Side-chain swaps in a minibinder against a Stage 0 sporulation protein A homolog

The target is a Stage 0 sporulation protein A homolog from Eubacteriales, possibly just one domain of it.

Target sequence: MIYQIGICDDENSTCSELESIIMDYFKIAGLNVQLNVWNCAEDFMRDIPAKVDVDILFLDIEMPDYNGIYVGEYIRNDINNDNMHIIYVSSKTNYAMELFKIHPYDFIIKPIDKEKVIKNVSKLLELDEQDNRFFVYEYNRIKNKIHYGDIVYFESDRKHIKIICSDGTEKMFVGKLKELIDKLPFSYAMAAQSFVINIRHVKICKKNSCIMDNGTCINIGRKYKDAFNIKMIEYNKHGGNG

Starting binder sequence: MSEEEKRQKKIIARTRELFDEAKDEAWEYYEKHKDDLDFSKEYYFAYLRKLYDEGGEEDKREFE

Predicted starting complex, target first:
């Protein structure tokens, strides 16, 4: 996971200051970041449509070629990117009504306040992390989510997957376990053609079966035994943190 | 300080206030609802955008 952060500002001192703050924050947080810096609006607007994803953009309003409001309109209207979080930076005039129509995340008044930059980045990252704690599925056109820690196992039944939860409830959706397993957290393993189990909920692991903490006994298929055992060893080697 | 400088400082301060009010309210909404089964970050951003739109309309009236 590599976060993409952009800085578009014609002042090298501002770019260097923001880069330093952001790089230090990600280093302390133990997260990977890629920074892209543009010293003019024209270069930014040339690069973004074709090749560069930016999750969070620090965007100067006062630039000699195109002002940041124009760049914001370009992002939202010309390339139709509503997902990029724009944090405007300015030392001068307030453009309140023009800013709000761009739907930015925030506005920072120069000189750069380190704590304000960190607060914005950390809150955006928290929102992403909170969403990633849930398994999301749709059934009968209703969107549902379940904490990954509350799922004991998945069981396939023809075109459906059953979700067996630790509270004793069962849910279902249309899907295939082969497609599901690639999207699941590390604590989930294929035990058999029709079973994906949450290792966190394994109570007893025997040679050819597992007893889950809800009492269910799941046989480990011969085809899956070696891979399952390797994953159990790797999971337990990291102290069971899933 | 010139009259234009005073006016610009008022505009900047008002803009900062509008962003702060919206972000504080949206974050309270997030904290209250983040564990709800039907909550996602898209609801947070939709609410923030709604608050920004409402603040922009109030700001327009004050400058007329």
């Amino acid at each position: 996971m590599i976060y993409q952060i952009g800085i578009c500002d014609d002042e090298n001192s501002t770019c260097s200051e923001l880069e330093s703050i952001i790089m230090d924050y990600f280093k302390i947080a133990g997260l990977n970041v890629q920074l892209n810096v543009w010293n003019c609006a024209e270069d930014f607007m040339r690069d973004i449509p074709a090749k560069v994803d930016v999750d969070i953009l620090f965007l100067d309003i006062e630039m000699p070629d195109y002002n940041g409001i124009y760049v914001g309109e370009y992002i939202r209207n010309d390339i139709n990117n509503d997902n990029m979080h724009i944090i405007y930076v300015s030392s001068k005039t307030n453009y309140a009504m023009e800013l709000f129509k761009i739907h930015p995340y925030d506005f920072i008044i120069k000189p750069i306040d380190k704590e304000k930059v960190i607060k914005n980045v950390s809150k955006l990252l928290e929102l992403d992390e909170q969403d990633n704690r849930f398994f999301v599925y749709e059934y009968n056109r209703i969107k549902n989510k379940i904490h990954y820690g509350d799922i004991v196992y998945f069981e396939s039944d023809r075109k459906h997957i059953k979700i067996i939860c630790s509270d004793g409830t069962e849910k279902m959706f249309v899907g295939k376990l082969k497609e599901l397993i690639d999207k699941l957290p590390f604590s989930y393993a294929m035990a058999a053609q029709s079973f994906v189990i949450n290792i966190r909920h394994v109570k007893i692991c025997k040679k050819n079966s597992c007893i889950m903490d809800n009492g269910t006994c799941i046989n480990i298929g011969r085809k899956y035994k070696d891979a399952f055992n390797i994953k159990m060893i790797e999971y337990n080697k990291h102290g069971g943190n899933g | 300080m010139s009259e234009e400088e005073k006016r610009q400082k008022k505009i900047i301060a008002r803009t900062r206030e509008l962003f702060d009010e919206a972000k504080d309210e949206a974050w309270e909404y997030y904290e209250k609802h983040k564990d709800d089964l039907d909550f996602s970050k898209e609801y947070y951003f939709a609410y923030l955008r709604k608050l920004y739109d409402e603040g922009g309309e109030e700001d327009k009236r004050e400058f007329e």

All structures and binding changes here are computed predictions, not measurements.

Problem. The starting design is the first incumbent, or best design so far. Evaluate how swapping F to L at position 19, in the binder's first helix, affects it.

Solution. It probably underperforms the incumbent by a wide margin. F19 lies against the target's L99, F100, P104, D106 and F107, whereas leucine reaches only F100. Binder K41 and Y44 also lose contacts. A short, branched side chain may fit this largely hydrophobic patch poorly.

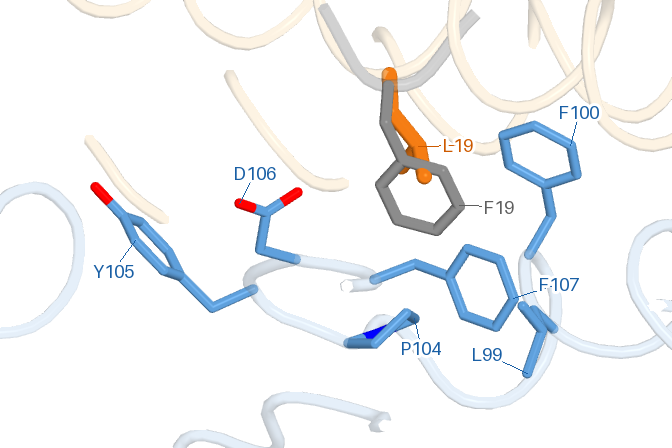
F to L at position 19, with the old side chain gray, the new one orange and target residues, including L99, F100 and F107, blue. Here and below, any dashes link polar atoms that lie close in one sampled model; the description keeps to bonds found in a majority of the models.

Problem. What consequence does R to F at position 16, in the first helix, have for binding?

Solution. Predicted binding becomes weaker. R16 forms a salt bridge with target D106 and a hydrogen bond to the backbone of F107. Phenylalanine can make neither. It touches target T93, A96, F107 and I109 and removes a positive charge near K116, but this apparently does not repay the lost polar bonds.

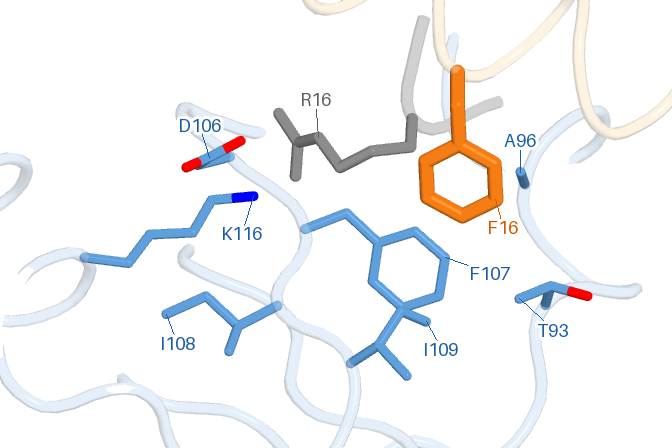
R to F at position 16, with target T93, A96, D106, F107, I109 and K116.

Problem. If the incumbent acquires R to V at position 49, in the second helix, which way does binding move?

Solution. Sharply downward, most likely. R49 rests against target H103, and with valine the binder cannot be placed reliably on the target. Valine is much shorter, uncharged and less comfortable in a helix, any of which could matter.

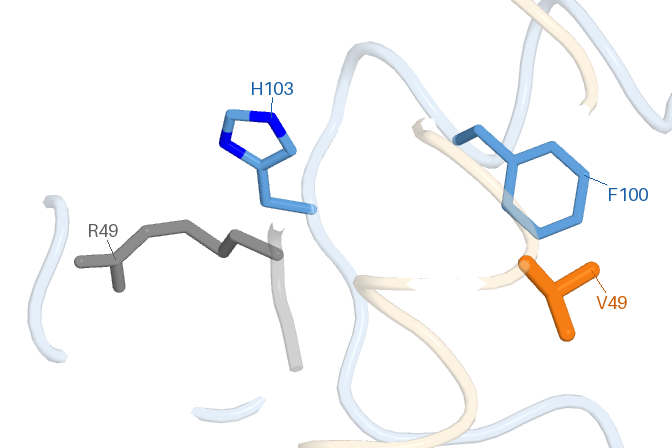
R to V at position 49, superimposed on the incumbent's pose, with target F100 and H103.

Problem. Is the design with Y to K at position 30, in the first helix, a stronger binder?

Solution. No, it is predicted to be much weaker. Y30 hydrogen-bonds to target E126 and lies against E126, L127 and Q130. Lysine might seem a natural partner for the glutamate, yet no dependable complex emerges. The ring's broad surface may matter more than an opposite charge.

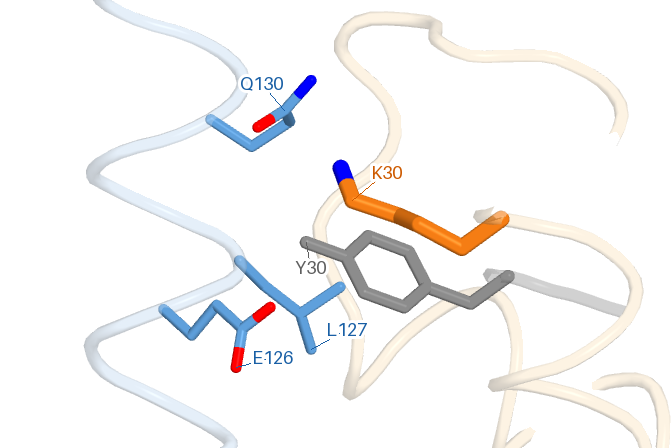
Y to K at position 30, superimposed on the incumbent's pose, with target E126, L127 and Q130.

Problem. Is binding better after F to M at position 19, in the first helix, or not?

Solution. Better, according to the prediction, and this design becomes the incumbent. Methionine keeps target L99 and F100 while giving up P104, D106 and F107. Elsewhere, binder I11 gains target M97, and binder Y52 gains H103 and P104. Leucine shed contacts too and fared badly, so the difference may be that a flexible, unbranched chain lets its neighbours settle closer.

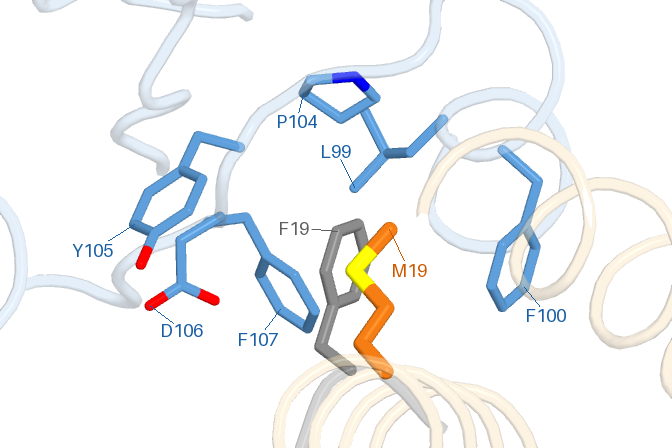
F to M at position 19, with target L99, F100, P104, D106 and F107.

Problem. Evaluate how R to Y at position 49, in the second helix, affects the incumbent, which now carries M19.

Solution. It probably falls far short of the incumbent. Tyrosine could in principle stack on target H103, where the arginine rests, but the binder's position becomes uncertain. Bulk alone does not seem to replace arginine.

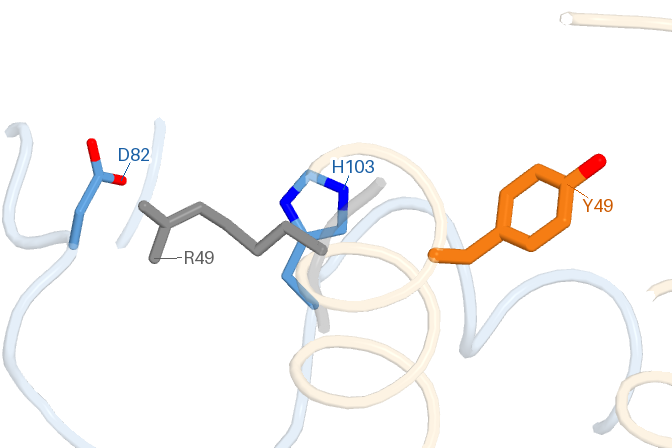
R to Y at position 49, superimposed on the incumbent's pose, with target D82 and H103.

Problem. What does R to L at the same second-helix position, 49, do to binding?

Solution. Binding is expected to become much weaker, again without a trustworthy placement. Leucine suits helices, so poor helix formation is unlikely to be the shared cause. Valine, tyrosine and leucine all lack arginine's charge and flexible reach, which may be what is needed beside target H103.

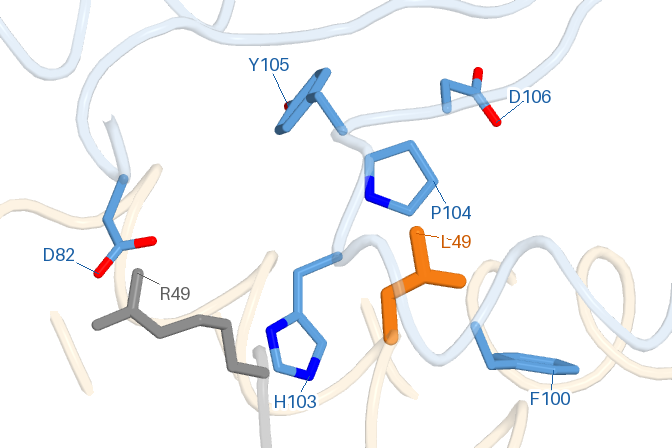
R to L at position 49, superimposed on the incumbent's pose, with target D82, F100, H103 and Y105.

Problem. Suppose the incumbent acquires F to Q at position 39, in the loop between the binder's helices. Where does binding go?

Solution. Most likely steeply down, and the docking becomes unreliable. F39 hydrogen-bonds to target K145 through its backbone, which glutamine could also do, so that contact does not explain the result. The ring may instead help hold the loop in shape.

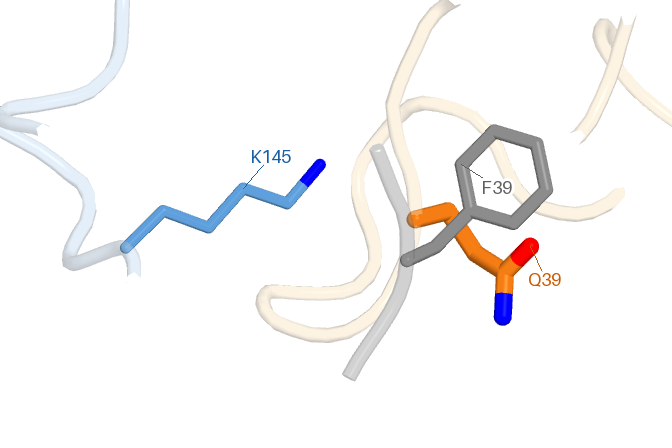
F to Q at position 39, with target K145.

Problem. Does F to A at position 45, in the second helix, make a stronger binder?

Solution. No, a far weaker one is predicted. F45 nestles among target H85, Y105, L124 and L127, while alanine only grazes D82 and N83. Binder K41 loses target L127, and binder Y44 and L48 both lose Y105. New hydrogen bonds from binder Y30 and E42 do not compensate, suggesting that the ring anchors this stretch of helix.

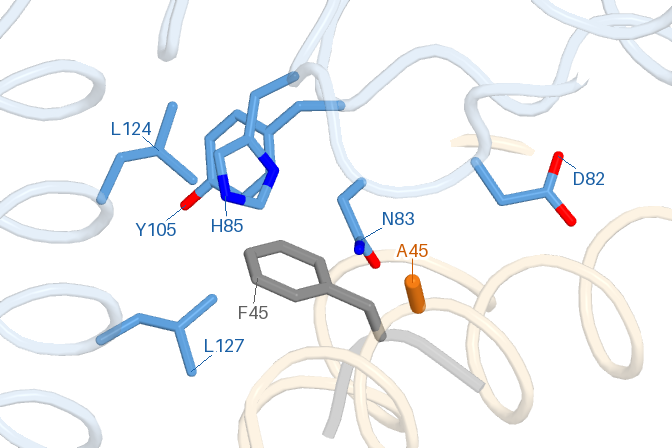
F to A at position 45, with target H85, Y105, L124 and L127.

Problem. Is binding improved by E to F at position 42, in the second helix, or not?

Solution. Not. The prediction is much worse, with no convincing bound arrangement. E42 only brushes target N83, so lost contacts explain little. A large hydrophobic ring may be ill suited to this polar edge, or the glutamate may support the binder's own fold.

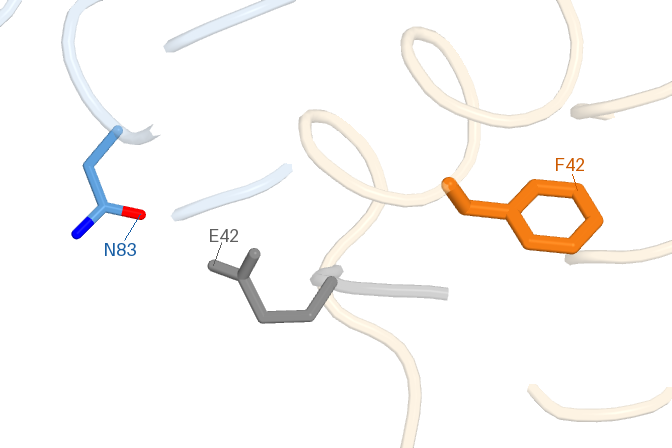
E to F at position 42, superimposed on the incumbent's pose, with target N83.

Problem. Evaluate D to K at position 36, in the binder's loop, against the incumbent.

Solution. It probably performs far worse, and how it sits on the target is unresolved. D36 makes only glancing contact with target K145, but charges act at a distance. The swap may turn a mild attraction into repulsion, or disturb the loop.

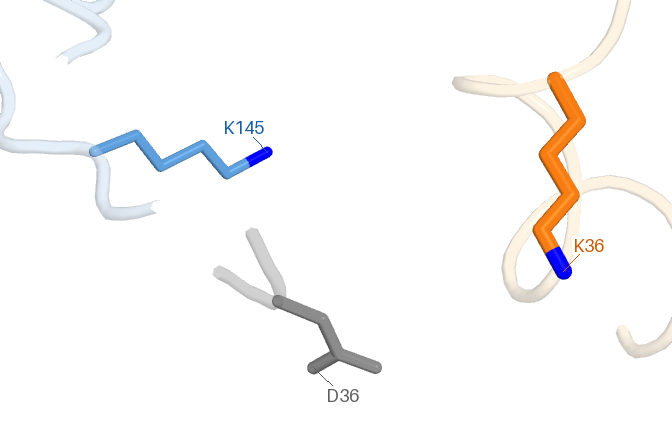
D to K at position 36, superimposed on the incumbent's pose, with target K145.

Problem. What follows for binding from T to A at position 15, in the first helix?

Solution. Modelled binding becomes weaker. T15 touches target A96 and F100, and alanine keeps both and adds F107. However, binder I11 loses target M97, M19 loses L99 and Y52 loses H103, though other contacts form. Threonine's extra bulk may help seat the helix, but the contacts give no clear explanation.

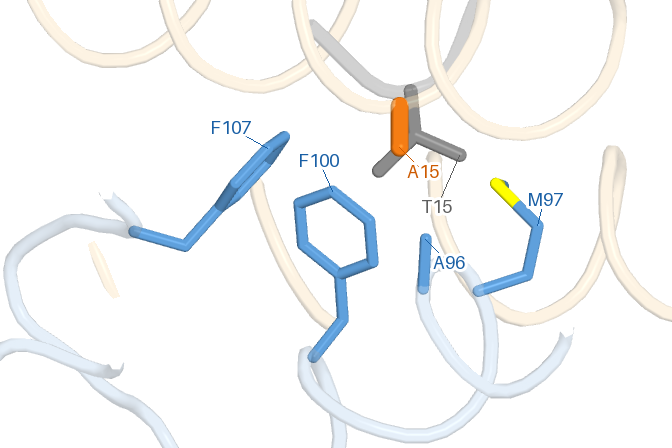
T to A at position 15, with target A96, M97, F100 and F107.

Problem. Were the incumbent to acquire K to V at position 23, in the first helix, which way would binding move?

Solution. A long way down, in all likelihood. K23 lies along target Y105 and D106, forms a salt bridge with D106 and hydrogen-bonds to N120. Valine has neither the length nor the amino group, and merely skims target Y105 and K123. Binder Y44 and L48 also lose Y105, so the disruption appears to spread to the second helix.

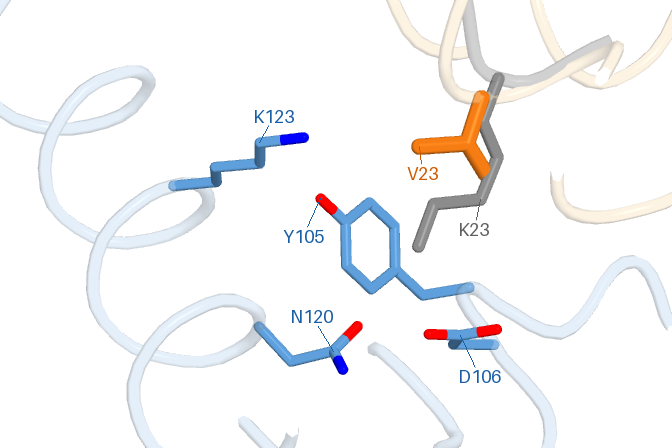
K to V at position 23, with target Y105, D106, N120 and K123.

Problem. Is the design with Y to L at position 52, in the second helix, a stronger binder?

Solution. Yes, it is predicted to be stronger, and it becomes the incumbent. Leucine keeps the tyrosine's contacts with target F100, H103 and P104 but gives up a hydrogen bond to the backbone of Y105. In the first helix, binder Q8 gains target K92 and a hydrogen bond to the T93 backbone, while binder I11 trades M97 for T93 and M19 loses L99. The smaller hydrophobic side chain may let the binder seat itself more favorably.

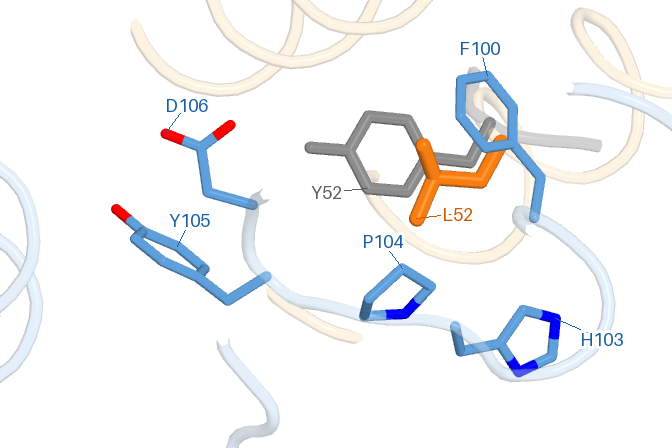
Y to L at position 52, with target F100, H103, P104 and Y105.

Problem. With L52 in place, is binding better after M to L at position 19, in the first helix?

Solution. No, it is computed to be far worse. Both residues touch target F100, D106 and F107, so local contacts do not explain the gap. Binder Q8 and I11, however, lose their new contacts around target K92 and T93. Leucine has now fared badly here in two backgrounds, perhaps because its branched shape shifts the helix.

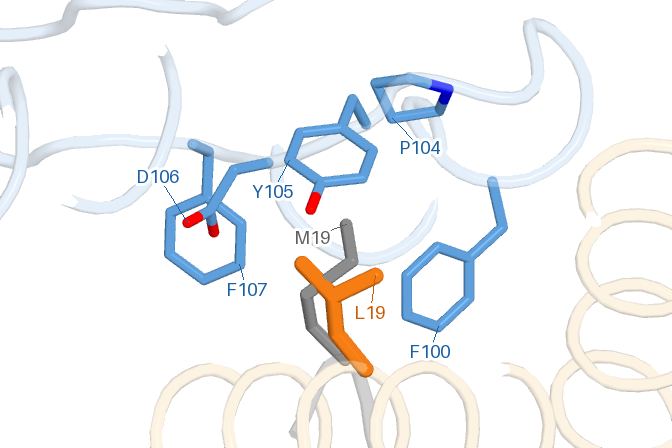
M to L at position 19, with target F100, D106 and F107.

Problem. Evaluate how I to V at position 12, in the first helix, compares with the incumbent.

Solution. It probably underperforms. I12 spans target T93 and I109, whereas valine, one carbon smaller, keeps only T93. Binder Q8 and I11 again lose their hold around target K92 and T93, and new contacts with M97 and H103 do not make up for it. The extra reach toward hydrophobic I109 seems useful.

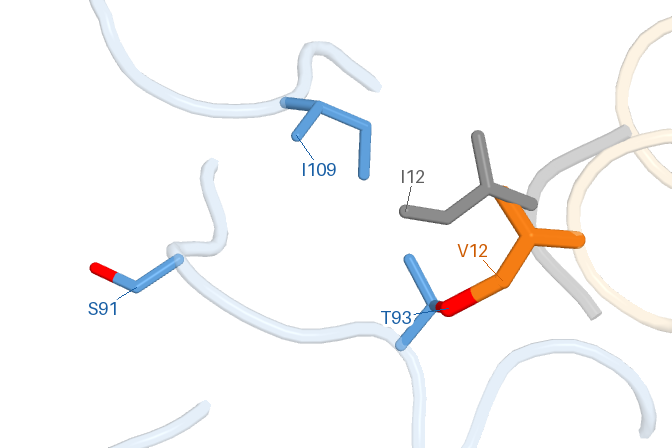
I to V at position 12, with target S91, T93 and I109.

Problem. What effect does K to Y at position 34, in the binder's loop, have on binding?

Solution. Predicted binding becomes much weaker, and the complex is poorly defined. K34 leans on target Q130 and hydrogen-bonds to it through the binder's backbone. Tyrosine could keep such a bond, so the cause may be its bulk or the loss of positive charge in an acidic region of the target.

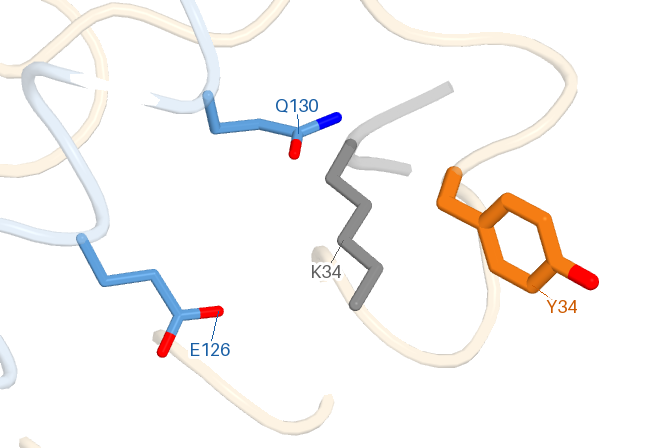
K to Y at position 34, superimposed on the incumbent's pose, with target E126 and Q130.

Problem. If the incumbent takes on Y to E at position 30, in the first helix, where does binding go?

Solution. Far downward, most likely, with no reliable placement. The swap removes the ring that covers target L127 and Q130 and the hydroxyl that bonds to E126. Repulsion from E126 may add to the cost, but lysine also fared badly, so losing the tyrosine is the likelier common cause.

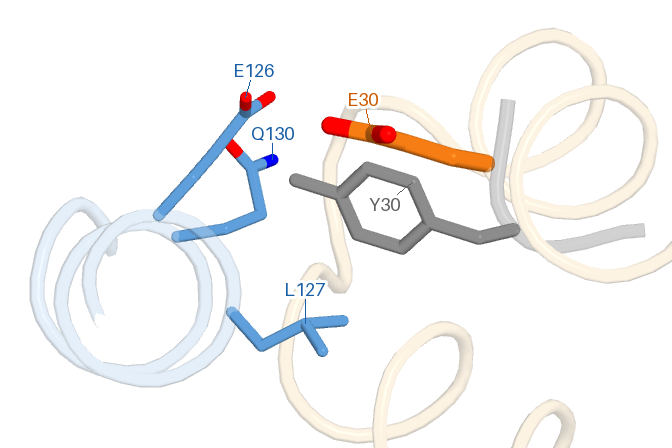
Y to E at position 30, superimposed on the incumbent's pose, with target E126, L127 and Q130.

The best design overall carries F to M at position 19 and Y to L at position 52. It is predicted to bind far better than the starting design, with a confidently modelled interface.

Final binder sequence: MSEEEKRQKKIIARTRELMDEAKDEAWEYYEKHKDDLDFSKEYYFAYLRKLLDEGGEEDKREFE

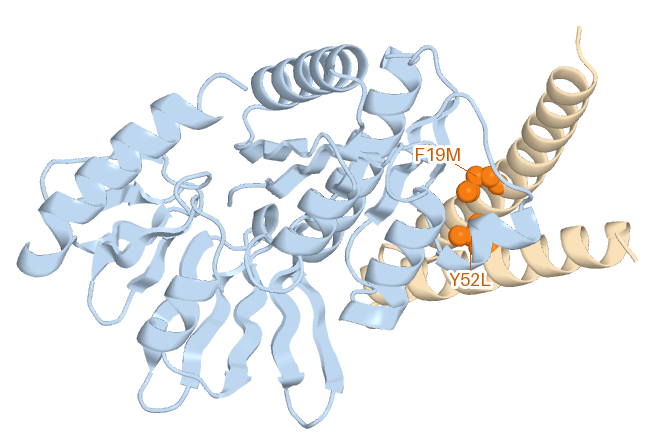
The whole final complex, with the target pale blue, the binder pale orange and the side chains that differ from the start as orange spheres.

Against this target, the predictions favor hydrophobic side chains of well-matched shape. Around target F100, they prefer methionine at binder position 19 to phenylalanine and especially to leucine, leucine at 52 to tyrosine, and threonine at 15 to alanine. They favor isoleucine at 12 to reach target I109, a large ring at 45 among target H85, Y105, L124 and L127, and tyrosine at 30 against target E126, L127 and Q130.

They also favor long, positively charged side chains: binder R16 and K23 to pair with target D106, and R49 beside target H103. Binder W27, K41, Y44 and L48 contribute contacts too, but no swap tests them.

The changes they disfavor are stripping those positive charges, shrinking F45 or I12, and putting either charge at 30. They also favor keeping binder K34, D36, F39 and E42, where each swap tried brings a large predicted loss even though the original contacts look modest.